Client: My target is a stress responsive A/B barrel domain: MIKHIVMWTLKEKAEGASKKENIAKMKAMLESLEDKIEEIKAFEVGVNYNDSKAAHDLLLYSEFEDKDALARYQVHPDHVKVAEFVRAVTEDRAVVDYQL

My starting nanobody is: EVQLLESGGGEVQPGGSLRLSCAASGFAVSDYAMSWYRQAPGKQREWVSVILGNGITGYAESVKGRFTISRDNAKNTLYLQMSSLRAEDTAVYYCAKYPDPYTLYDIDYWGQGTLVTVKP

Where do they meet?

Consultant: Mainly along the target's helices, numbering each chain sequentially rather than by antibody convention. The binder's CDR2 lies against target A71 and V75, framework W47 covers target P77 and V80, and framework Y37 hydrogen-bonds to target E84. CDR3 reaches target R87 and, on a strand, R93. All structures and binding changes here are computed predictions, not measurements.

Client: Take the binder swaps G53A, I56Y, T103E and D106E. G53 has no steady contact, I56 rests on target A71, and T103 and D106 graze target R93 and R87 respectively.

Consultant: Predicted affinity is about the same, so the start remains the working design. Y56 hydrogen-bonds to target D68, and E103 pairs with target R93 but nears the target's negative D97. Gains and costs may cancel.

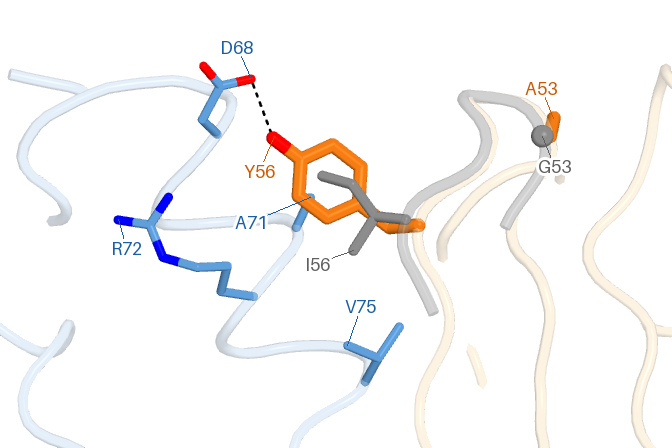
I56Y and G53A near target D68, A71 and R72, with old side chains gray, new ones orange and target residues blue. Here and below, any dashes link polar atoms that lie close in one sampled model; some don't hold up in repeat predictions, and the text doesn't count them.

Client: What about I56R, T103D, L104I and I107D? Besides those contacts at 56 and 103, L104's backbone hydrogen-bonds to target R87, which I107 brushes.

Consultant: Predicted affinity is far lower. The mutant has no reliable pose, so contacts cannot identify the cause.

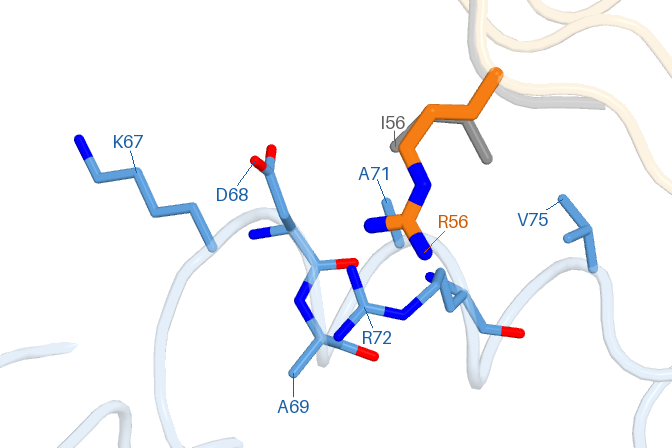
I56R overlaid on the earlier pose, near target D68, A71 and R72.

Client: And G58V alone? That CDR2 glycine just reaches target V75.

Consultant: It gives much lower predicted affinity and no dependable placement. Perhaps a side chain does not fit there.

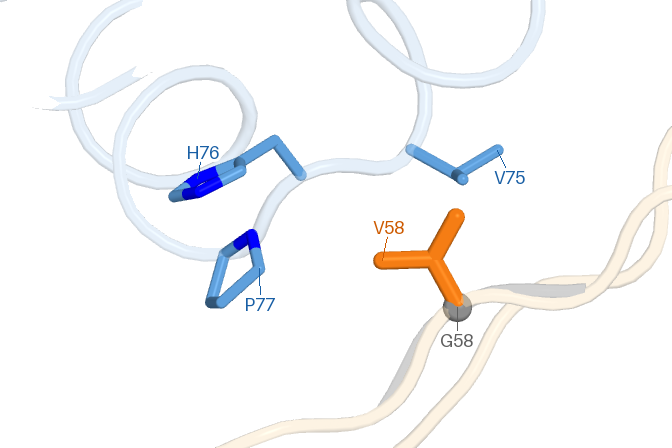
G58V overlaid on the earlier pose, beside target V75, H76 and P77.

Client: How does L104D fare, where the backbone bonds to target R87?

Consultant: Predicted affinity is lower. D104 forms a salt bridge with target R93, but binder Y105 loses its backbone bond to target R87, possibly a poor trade.

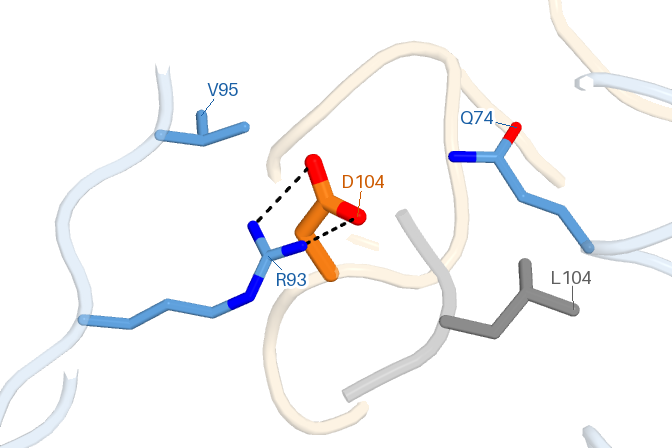
L104D near target Q74, R93 and V95, with the old binder overlaid on the new pose.

Client: What of T103Y, replacing the threonine that grazes target R93?

Consultant: Predicted affinity is higher, and this becomes the working design. Y103 lies against target H4, V95 and D97 and hydrogen-bonds to D97, while binder D106 gains a salt bridge to target R93. The ring probably covers strand surface that threonine cannot reach.

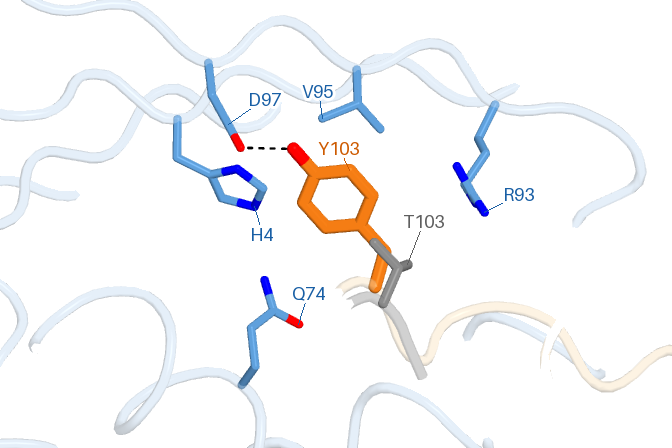
T103Y among target H4, R93, V95 and D97.

Client: Suppose we add D31E, G53A, I56F and P101D. Only I56 has a steady contact, now with target V75.

Consultant: This mutant has higher predicted affinity, and all four swaps carry forward. F56 spreads across target D68, A71 and R72. Broader helix coverage is a plausible reason, though no swap is isolated.

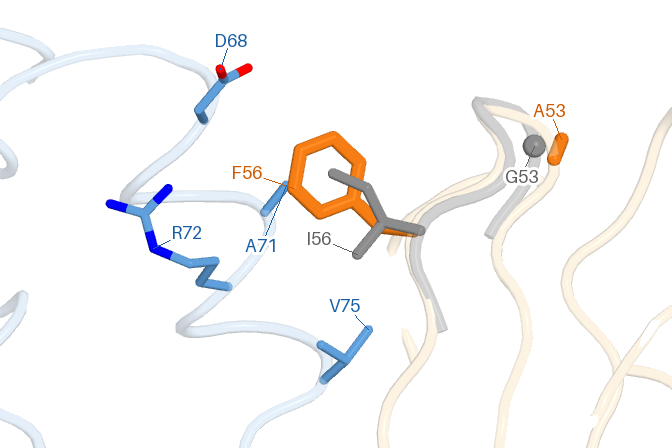
I56F and G53A near target D68, A71, R72 and V75.

Client: Then E31D, F56P, Y103E and D106E? E31 has no steady partner, F56 covers that helix, Y103 meets target H4, Q74, V95 and D97, and D106 pairs with target R93.

Consultant: Predicted affinity ends up far lower. P56 retains only target A71, and E103 pairs with target R93 but approaches the like-charged D97. Losing both rings probably contributes.

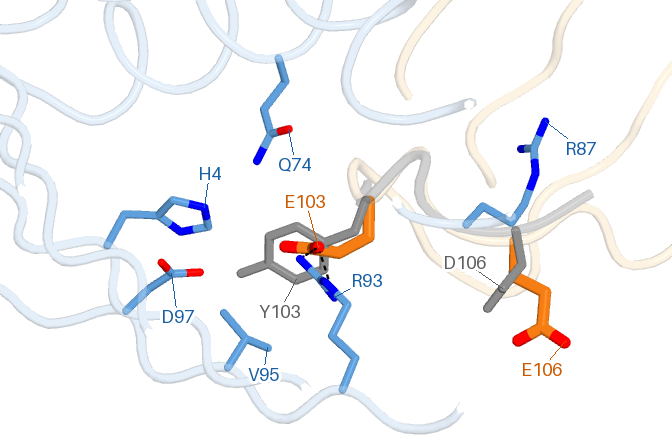
Y103E and D106E near target R87, R93 and D97.

Client: What happens with Y98I? This CDR3 tyrosine skims target R87.

Consultant: Much lower predicted affinity, with no trustworthy pose. So slight a contact does not explain that; the ring may support the loop's shape.

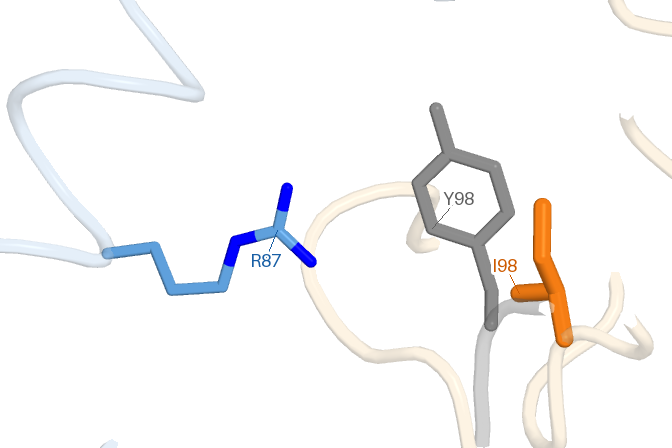
Y98I beside target R87.

Client: And Y105L, where tyrosine leans on target W8 and R93?

Consultant: Predicted affinity is essentially unchanged, and the working design keeps tyrosine. L105 still meets target R93, suggesting the ring is dispensable here.

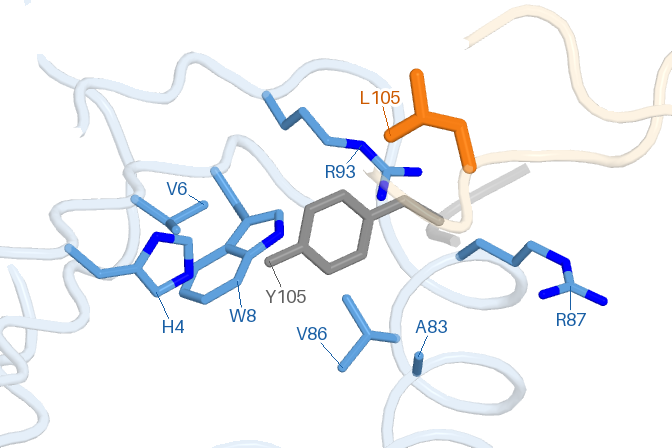
Y105L near target W8, R87 and R93.

Client: How about Y103D, replacing the ring against target H4, Q74 and V95 and its bond to D97?

Consultant: That lowers predicted affinity. D103 forms a salt bridge with target R93, but binder D106 loses its own, and binder Y102 leaves target A71. Charge pairing seems not to replace the ring's fit.

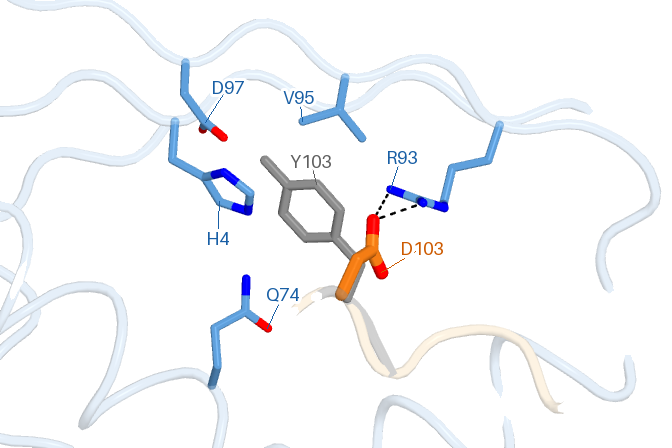
Y103D among target H4, R93, V95 and D97.

Client: And Y103E, with the same tyrosine contacts at stake?

Consultant: Again predicted affinity is lower than the working design's. The longer acid pairs with target R93 and reaches V95, but misses H4 and Q74, which likely matter.

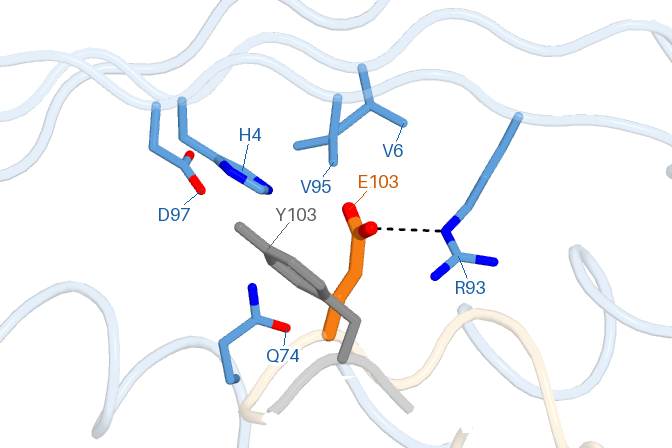
Y103E among target H4, Q74, R93 and V95.

Client: Consider F56Y, Y102T, Y103Q and D106E. Y102 sits against target L70, A71 and Q74, bonding to A71's backbone; the others hold the helix and strand contacts described.

Consultant: Predicted affinity is much lower. Y56 keeps its helix contacts, but T102 makes only a backbone bond to target Q74, and Q103 rests on target R93 and V95. Removing both CDR3 rings is the likeliest cost.

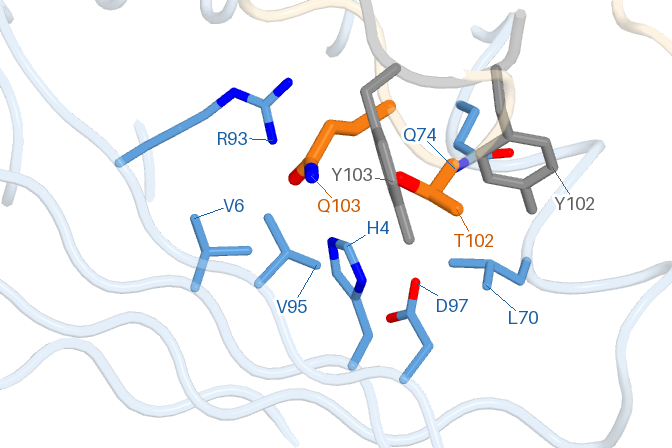
Y103Q and Y102T near target L70, Q74, R93 and V95.

Client: What about T57N, Y103F, Y105R and I107T? T57 grazes target V75, Y103 bonds to target D97, Y105 meets target W8 and R93, and I107 lies against target R87.

Consultant: Far lower predicted affinity results. The pose shifts, F103 sits by target Q74 and V80, and binder Y37 loses target E84. The missing hydroxyl could matter, as could placing arginine against target R93.

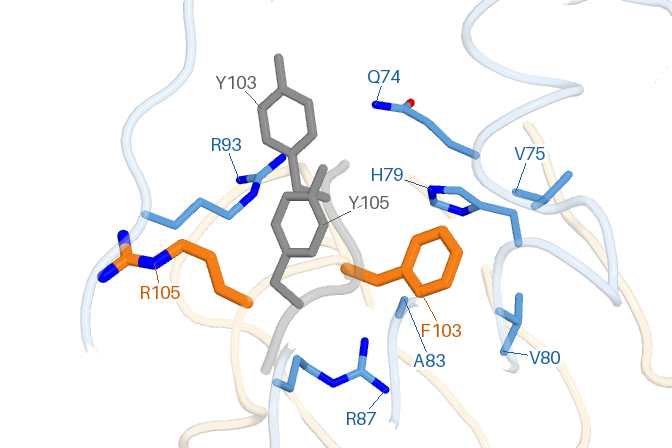
Y103F and Y105R near target Q74, V80, R87 and R93.

Client: And S30R, F56Y, Y102N and Y103Q? S30 lacks steady contact, while F56 and Y102 share target A71 and Y103 reaches the strands.

Consultant: Predicted affinity comes out lower. N102 only brushes target Q74, and Q103 lacks the bond to target D97, again suggesting that the paired tyrosines matter.

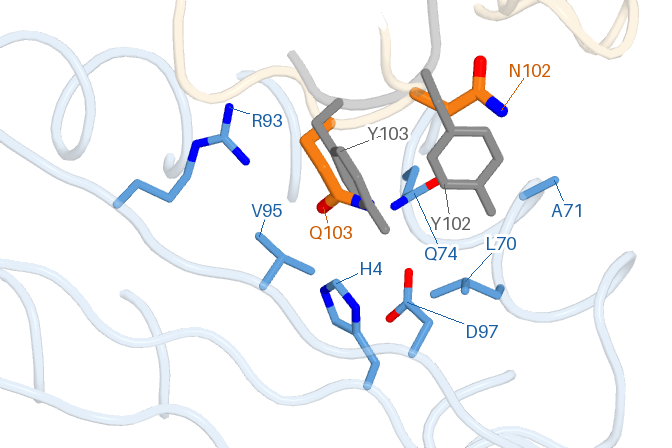
Y103Q and Y102N near target A71, Q74, V95 and D97.

Client: What does F56R do, given the ring's place on target D68, A71 and R72?

Consultant: It makes predicted affinity far lower, although R56 keeps those neighbours and forms a salt bridge with target D68. Burying a positive charge near target R72 may be costly.

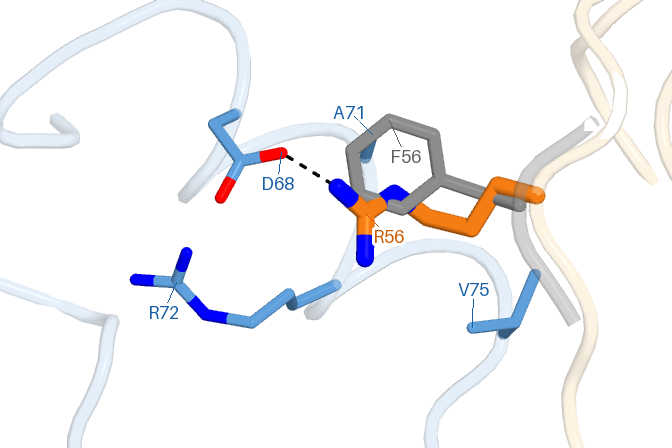
F56R against target D68, A71, R72 and V75.

Client: And G58I, at the glycine skimming target V75?

Consultant: Predicted affinity is much lower, without a convincing pose. As with valine, crowding or backbone strain is plausible.

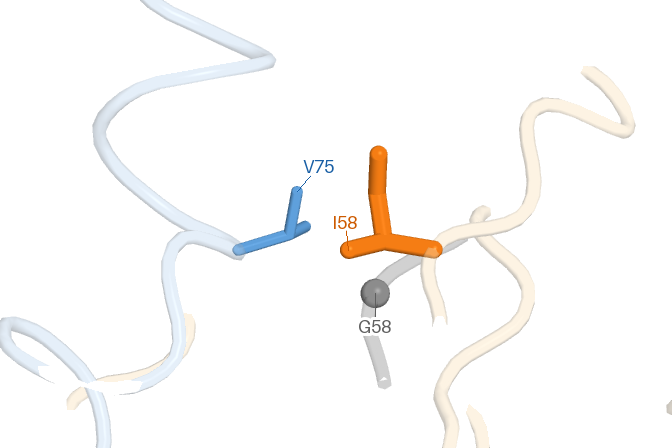
G58I beside target V75.

Client: How do G58P, Y59R, Y98I and Y103Q fare? The first three positions lightly touch target V75, P77 and R87 respectively, and Y103 bonds to target D97.

Consultant: Their predicted affinity is far lower. The binder docks differently, with R59's backbone bonding to target D68 and Q103 bonding to target R87. Altered loop shapes may be responsible.

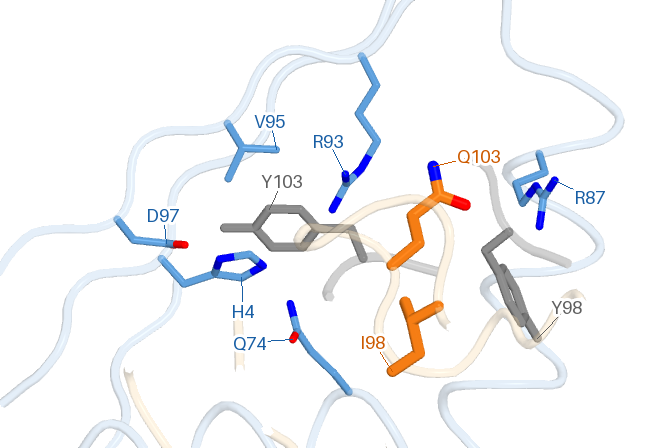
Y103Q and Y98I near target R87, R93 and D97.

Client: What about P99E, at a CDR3 proline with no steady target contact?

Consultant: Predicted affinity is higher, and the swap joins the working design. E99 has no steady partner either, but binder Y105 regains its backbone bond to target R87. Replacing proline may let the loop settle better.

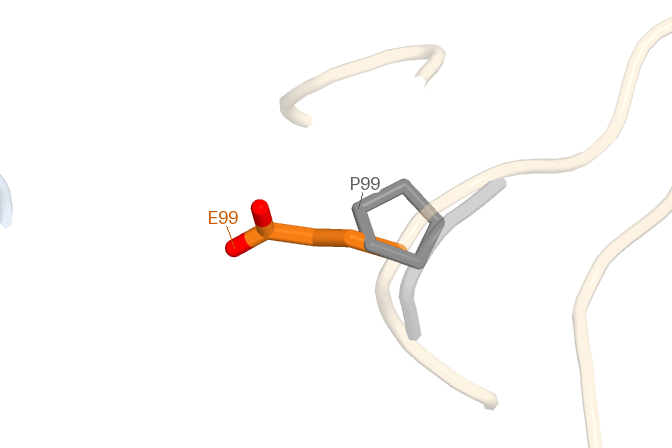
P99E, with no target residue close enough to draw.

Client: Which design is best overall?

Consultant: That one, carrying D31E, G53A, I56F, P99E, P101D and T103Y. Its interface is confidently modelled, and its predicted affinity is far higher than the start's: EVQLLESGGGEVQPGGSLRLSCAASGFAVSEYAMSWYRQAPGKQREWVSVILANGFTGYAESVKGRFTISRDNAKNTLYLQMSSLRAEDTAVYYCAKYEDDYYLYDIDYWGQGTLVTVKP

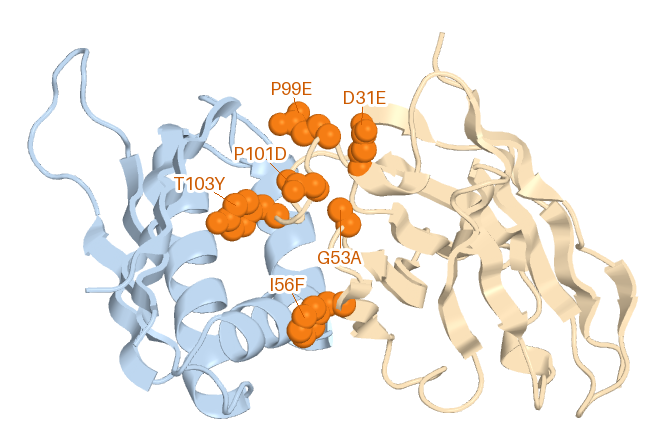
The final complex, target pale blue and binder pale orange, with side chains changed from the start as orange spheres.

Client: So what does this target want?

Consultant: The predictions favor aromatic coverage: binder Y103 on the strands, bonding to target D97, and probably Y102 and a ring at 56 on the helix around target A71. Binder W47, V50 and L52 supply nonpolar contact with target V75, P77 and V80, while Y37 bonds to target E84 and R87, and D106 pairs with target R93. In the binder, 105 tolerates leucine and 99 prefers glutamate to proline. Keep G58 and Y98 despite their slight contacts, and avoid arginine at 56 or acids in place of Y103 or L104: each makes a salt bridge yet lowers predicted affinity.